# Editing a nanobody against a Mucilaginibacter lectin domain protein

The target is a bulb-type lectin domain-containing protein from Mucilaginibacter.

Target sequence: MRYTIDLNKITLANGYSIEFNYKIKKTLTVHDVVIIVIDPPYDVIYNYNVFAISLTGDFLWRIGEIGSYCWESDHCPYVEAIVNENHELVLFNWCDTAVIVNYQTGQVIRTYQTK

Starting nanobody, numbered sequentially: EVQLVESGGGLVQAGGSLRLSCVASGITVGNSILAWYRQPPGNERDWVATISGTSANYADSVKGRFTVSRDNAKNTLYLQMNSLEPEDTATYYCWDYSKDIWGQGTLVTVSS

Predicted starting complex, target first:
Amino acid sequence: MRYTIDLNKITLANGYSIEFNYKIKKTLTVHDVVIIVIDPPYDVIYNYNVFAISLTGDFLWRIGEIGSYCWESDHCPYVEAIVNENHELVLFNWCDTAVIVNYQTGQVIRTYQTK
Amino acid sequence: EVQLVESGGGLVQAGGSLRLSCVASGITVGNSILAWYRQPPGNERDWVATISGTSANYADSVKGRFTVSRDNAKNTLYLQMNSLEPEDTATYYCWDYSKDIWGQGTLVTVSS
Repeated sequence: MRYTIDLNKITLANGYSIEFNYKIKKTLTVHDVVIIVIDPPYDVIYNYNVFAISLTGDFLWRIGEIGSYCWESDHCPYVEAIVNENHELVLFNWCDTAVIVNYQTGQVIRTYQTK
Repeated sequence: EVQLVESGGGLVQAGGSLRLSCVASGITVGNSILAWYRQPPGNERDWVATISGTSANYADSVKGRFTVSRDNAKNTLYLQMNSLEPEDTATYYCWDYSKDIWGQGTLVTVSS
């Protein structure tokens, strides 16, 4: 087991731990990068809710703004992360947008609507 | 309640050194993703350095001159700034990525 999750806390195999504002909803490991999706409360706007760290706890990136389809004032947190058939990291937000992201840098490569 | 309080800013001559402190309460600096940002007069906040896990990362403009560190016993984040230049003049802020909390800032002025 390369890490453990306890509510809002991730503890890595080297004993290093990081605590977030809200519960961790999902994690996904892409090679040596841990993708962390945070679960904000319904009454909080927290749309940049995806973080990436190394297996030793080093910060790599946090998801940023994706353009005009996801407004800062809308409740559009990410709810899912997968690796697709083309080996790309895909994040899905609550507002029907899929975001393809460079897993090493967090750079948004492209987006598409899922409806 | 989480609070970050910066200190150690002041007036320093070019080529000089200064150490900034960010004292945290309500979080544990050893369990946090922490960063220094700076805001030059009339400009936006620029990223300076981040520390998490076993290492730190630095903006190209400060590599080799600035060092970020933590003292877990004092729950304090530090920024050691060496070889200061007038372009380093800014208000320096500490920030907790995982808690979305900013400090109040401390002003650094580098004179020629």

All structures and binding effects described here are computed, not measured.

## Asparagine 31 to arginine, isoleucine 33 to threonine

What happens when CDR1 gives up Asn31, which hydrogen-bonds to target Ser17 and Glu19, and Ile33, which rests on target Ile18 and Phe59?

The design falls far behind the starting nanobody in the prediction, with no reliable binding pose. Added bulk at 31 or lost hydrophobic contact at 33 could be responsible.

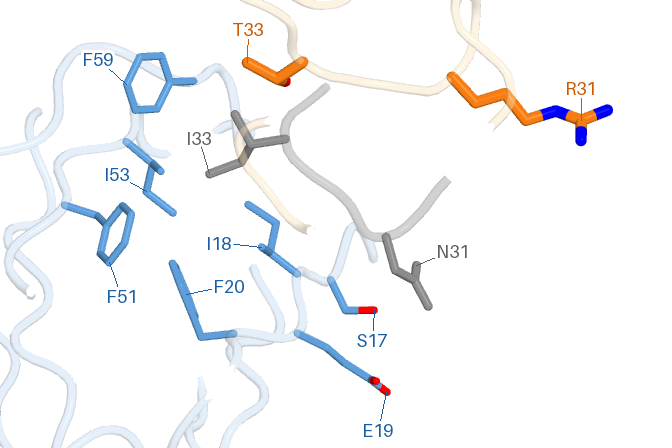
Asparagine 31 to arginine and isoleucine 33 to threonine (old side chains gray, new orange), with target Ser17, Ile18, Glu19 and Phe59 in blue. Only one of the repeated predictions is pictured each time, with dashes for its possible hydrogen bonds; the description keeps to bonds found in a majority of the models.

## Serine 52 to arginine, serine 55 to glutamate

In CDR2, Ser52 touches target Gly57, Asp58 and Phe59, while Ser55 hydrogen-bonds to that same aspartate. How do charged replacements fare?

They are predicted to impair binding severely, and no clear complex emerges. Arginine may crowd the target loop, and glutamate may repel its Asp58.

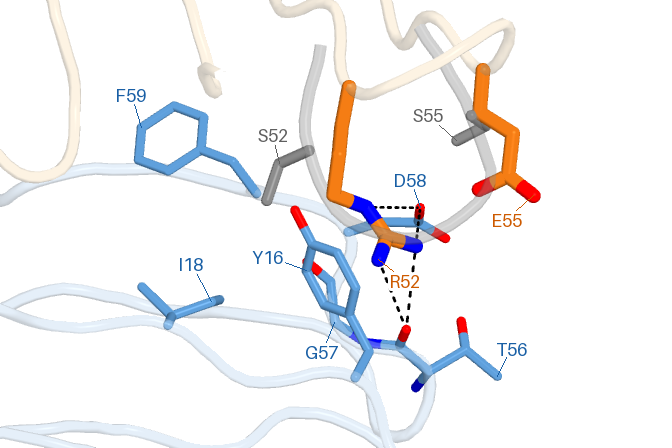
Serine 52 to arginine and serine 55 to glutamate beside target Gly57, Asp58 and Phe59.

## Asparagine 31 to serine, serine 98 to isoleucine

Binder Asn31 bonds to target Ser17 and Glu19, and Ser98 in CDR3 meets target Glu19, Phe20 and Asn21. What if the first shrinks and the second turns hydrophobic?

This design is predicted to bind far more tightly and becomes the parent for further edits. Ile98 packs against target Phe20, Asn21 and Phe51, and its backbone bonds to Tyr46. Ser31 keeps only the backbone bond to target Glu19. Covering the aromatic rings plausibly helps, though neither edit is tested alone.

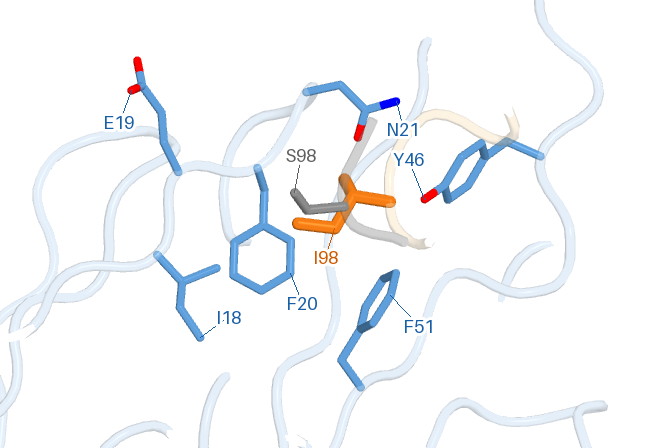
Serine 98 to isoleucine among target Phe20, Asn21, Tyr46 and Phe51.

## Isoleucine 33 to leucine, aspartate 100 to glutamine

What follows from reshaping binder Ile33, over target Ile18 and Phe59, while neutralizing CDR3's Asp100, salt-bridged to target Arg62?

The pair greatly underperforms the parent in silico. Leu33 adds target Phe51, and Gln100 bonds to target Tyr46, Tyr48 and Arg62. However, the salt bridge disappears, as do hydrogen bonds from binder Ser52 and Arg70, and these losses may outweigh the gains.

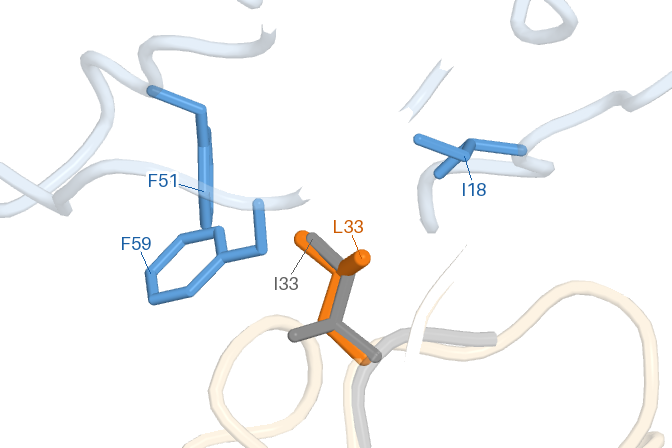
Isoleucine 33 to leucine against target Ile18, Phe51 and Phe59.

## Isoleucine 33 to glycine, serine 55 to arginine

Binder Ile33 covers target Ile18 and Phe59, and Ser55 bonds to target Asp58. What if one loses its side chain and the other gains a positive charge?

Predicted binding is much weaker, and the nanobody's placement becomes uncertain. Glycine probably leaves the hydrophobic patch uncovered, while arginine, despite its complementary charge, may be too long to replace serine.

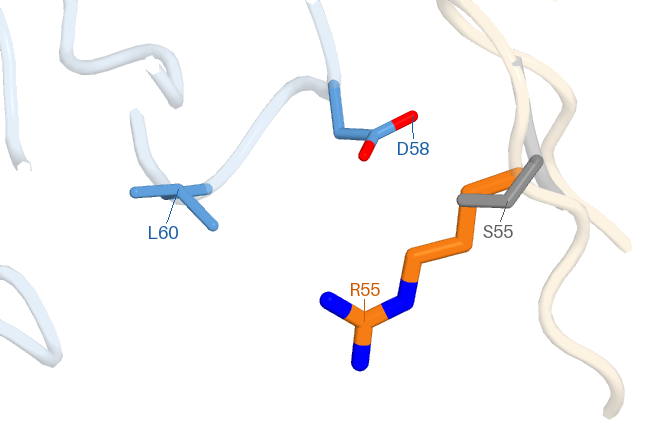
Serine 55 to arginine near target Asp58 and Leu60.

## Glycine 30 to tyrosine

Gly30 in CDR1 only grazes target Tyr16 and Ser17. What does an aromatic ring do here?

It is predicted to improve binding, and this design becomes the parent. Tyr30 lies against target Tyr16 and bonds to it through the backbone. Binder Thr50 regains contact with target Phe59, while Ser52 loses packing and Arg70 a hydrogen bond. A closer fit around target Tyr16 likely explains the gain.

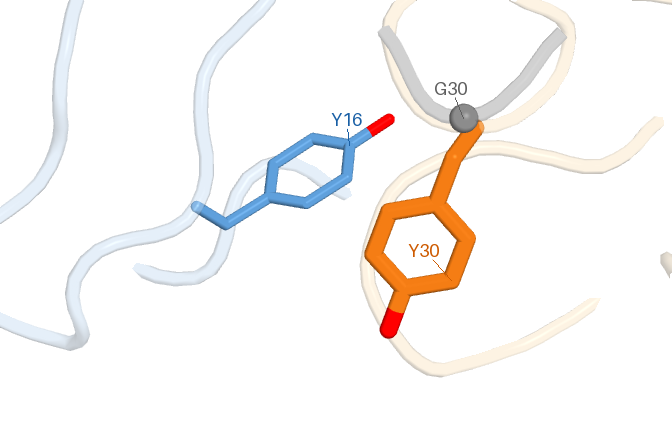
Glycine 30 to tyrosine next to target Tyr16.

## Tyrosine 30 to proline, isoleucine 33 to valine

How does CDR1 respond to smaller residues in place of Tyr30, on target Tyr16, and Ile33, on target Ile18 and Phe59?

The design comes out far behind in the prediction. Pro30 merely brushes target Ser17, and Val33 reaches only target Phe59. Both edits seem to loosen the loop's hold on the target strand.

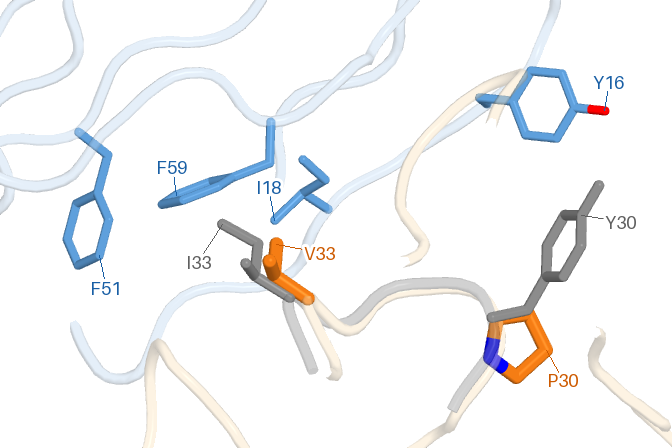
Tyrosine 30 to proline and isoleucine 33 to valine with target Tyr16, Ile18 and Phe59.

## Glycine 53 to histidine

The backbone of Gly53 in CDR2 hydrogen-bonds to target Tyr16 and Gly57. What comes of adding a side chain?

The design underperforms in silico. His53 touches both residues and bonds to target Thr56 and Asp58, but the original bonds vanish, along with those from Ser31 to target Glu19 and Ser52 to target Gly57. The ring probably displaces a closely fitted backbone.

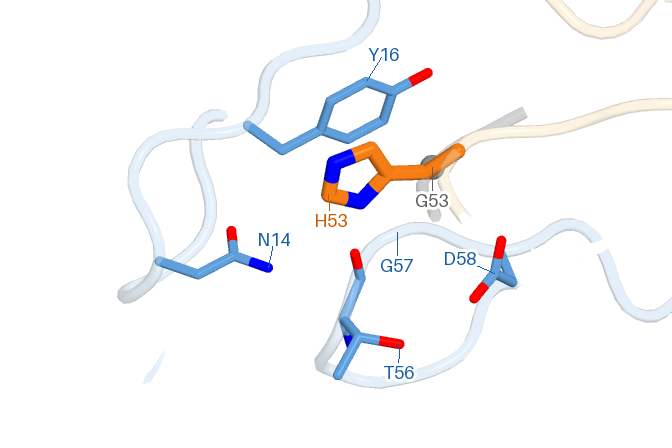
Glycine 53 to histidine near target Tyr16, Thr56, Gly57 and Asp58.

## Tyrosine 30 to lysine, serine 52 to arginine

Binder Tyr30 leans on target Tyr16, and Ser52 bonds to the backbone of target Gly57 and Phe59. What if both become positively charged?

Binding is predicted to weaken sharply, leaving no dependable pose to inspect. Both designs containing Arg52 end this way, which suggests limited room there, although each carries a second edit.

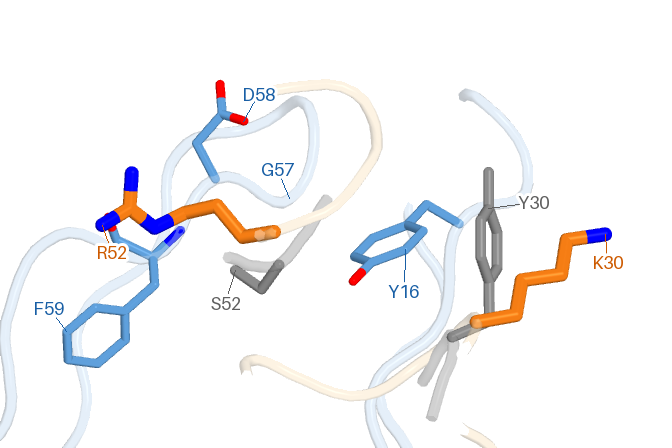
Tyrosine 30 to lysine and serine 52 to arginine around target Tyr16, Gly57 and Phe59.

## Tyrosine 97 to leucine

Tyr97 in CDR3 rests on target Phe59, with a backbone bond to target Arg62. Does its ring matter?

Predicted binding is about the same, and the parent keeps tyrosine. Leu97 preserves both contacts and adds packing against target Phe51 and Arg62, so either hydrophobic shape appears to serve.

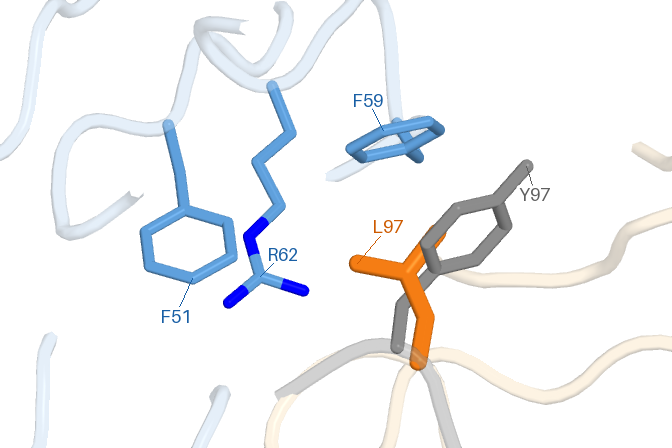
Tyrosine 97 to leucine beside target Phe51, Phe59 and Arg62.

## Aspartate 100 to asparagine

Binder Asp100 forms a salt bridge with target Arg62. How does its neutral counterpart compare?

It comes out level in the prediction and is not adopted. Asn100 hydrogen-bonds to the arginine, apparently an adequate substitute. Lost charge alone is therefore unlikely to explain the earlier setback with Leu33 and Gln100.

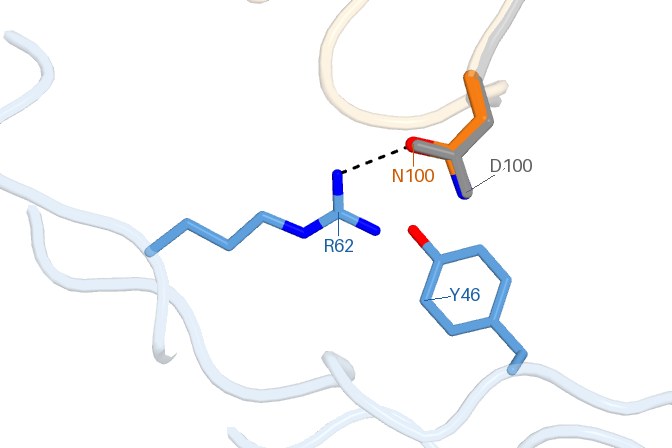
Aspartate 100 to asparagine near target Tyr46 and Arg62.

## Serine 31 to methionine, asparagine 57 to glutamine

Binder Ser31 pairs backbones with target Glu19, while Asn57 in CDR2 hardly reaches target Phe59. What do longer side chains change?

The design ties with the parent in silico and is set aside. Met31 keeps the backbone bond and adds packing on target Ser17 and Glu19, Gln57 stays marginal, and Thr50 loses target Phe59. These shifts may cancel out.

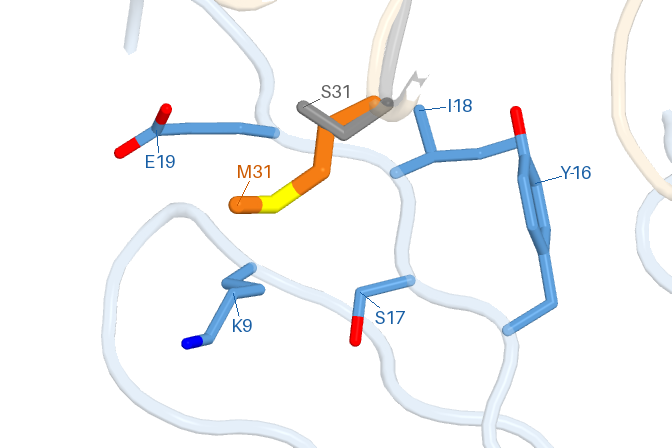
Serine 31 to methionine along target Ser17, Ile18 and Glu19.

## Isoleucine 98 to leucine

Binder Ile98 nestles against target Phe20, Asn21 and Phe51. What is the effect of moving its branch point?

The edit is predicted to impair binding greatly. Leu98 still touches both phenylalanines and bonds to target Asn21 through its backbone, but no longer packs against it. Isoleucine's shape may fit better, though the contacts hardly explain so large a drop.

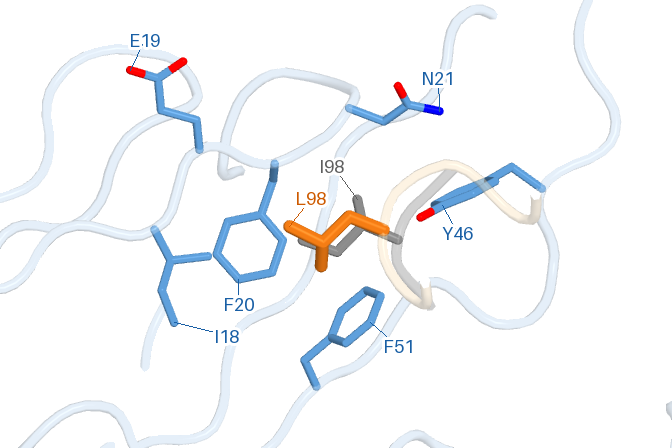
Isoleucine 98 to leucine among target Phe20, Asn21 and Phe51.

## Aspartate 100 to glutamate

What if binder Asp100, paired with target Arg62, keeps its charge and grows by one carbon?

The design outperforms the parent in silico and replaces it. Glu100 retains the salt bridge and also packs against target Tyr46 and Arg62, probably thanks to its longer reach.

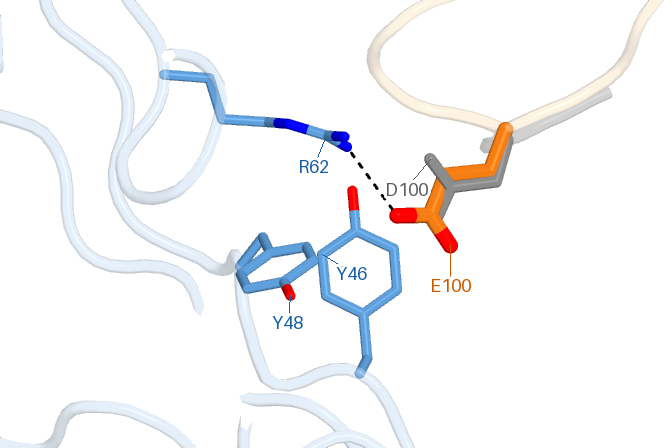
Aspartate 100 to glutamate with target Tyr46, Tyr48 and Arg62.

## Glycine 53 to glutamine, serine 55 to tyrosine

In CDR2, Gly53 bonds to target Tyr16 and Gly57, and Ser55 to target Asp58. How does enlarging both turn out?

The design is predicted to bind far more weakly. Gln53 touches target Tyr16 and bonds to target Asp58, while Tyr55 only rests on that aspartate. The new contacts apparently cannot replace the original hydrogen bonds.

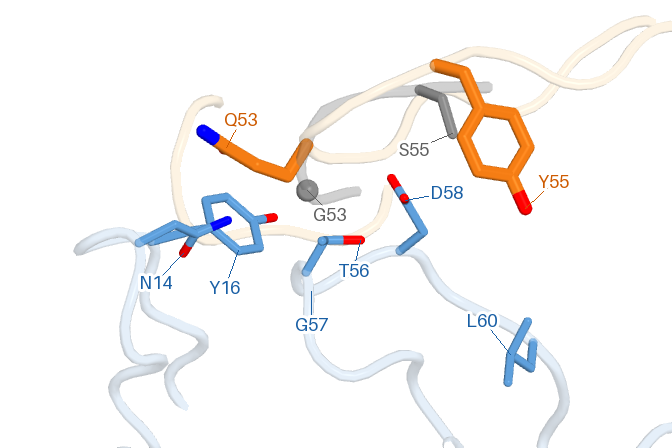
Glycine 53 to glutamine and serine 55 to tyrosine by target Tyr16, Gly57 and Asp58.

## Isoleucine 98 to methionine

How does a flexible, unbranched chain fare where binder Ile98 meets target Phe20, Asn21 and Phe51?

It comes out far behind in the prediction. Met98 trades packing on target Asn21 for Glu19, while Ile33 loses target Ile18 and Glu100 loses target Tyr46. As with leucine, hydrophobicity without isoleucine's shape seems insufficient.

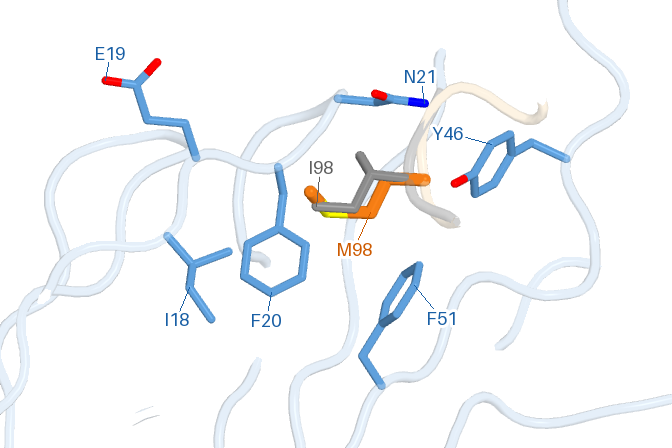
Isoleucine 98 to methionine among target Glu19, Phe20, Asn21 and Phe51.

## What does this target want from a binder?

The best design combines asparagine 31 to serine, serine 98 to isoleucine, glycine 30 to tyrosine and aspartate 100 to glutamate. It has a confidently modelled interface and is predicted to bind far more tightly than the starting nanobody.

Final sequence: EVQLVESGGGLVQAGGSLRLSCVASGITVYSSILAWYRQPPGNERDWVATISGTSANYADSVKGRFTVSRDNAKNTLYLQMNSLEPEDTATYYCWDYIKEIWGQGTLVTVSS

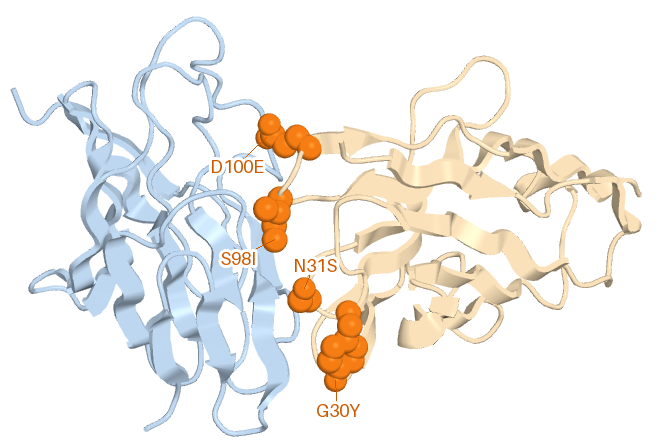
The final complex, with the target pale blue, the binder pale orange and the changed side chains as orange spheres.

In CDR3, the predictions favor isoleucine at 98, against target Phe20, Asn21 and Phe51, and glutamate at 100, reaching target Tyr46 and Arg62. Position 97 accepts tyrosine or leucine. In CDR1, they favor tyrosine at 30 beside target Tyr16 and isoleucine at 33 over target Ile18 and Phe59, while serine or methionine at 31 maintains the backbone pairing. In CDR2, they favor small residues, with Ser52, Gly53, Thr54 and Ser55 hydrogen-bonding to the target loop from Gly57 to Phe59.

The predictions disfavor leucine or methionine at 98, bulky side chains at 52, 53 and 55, and replacing Ile33, although the evidence for 33, 52 and 55 comes only from paired edits.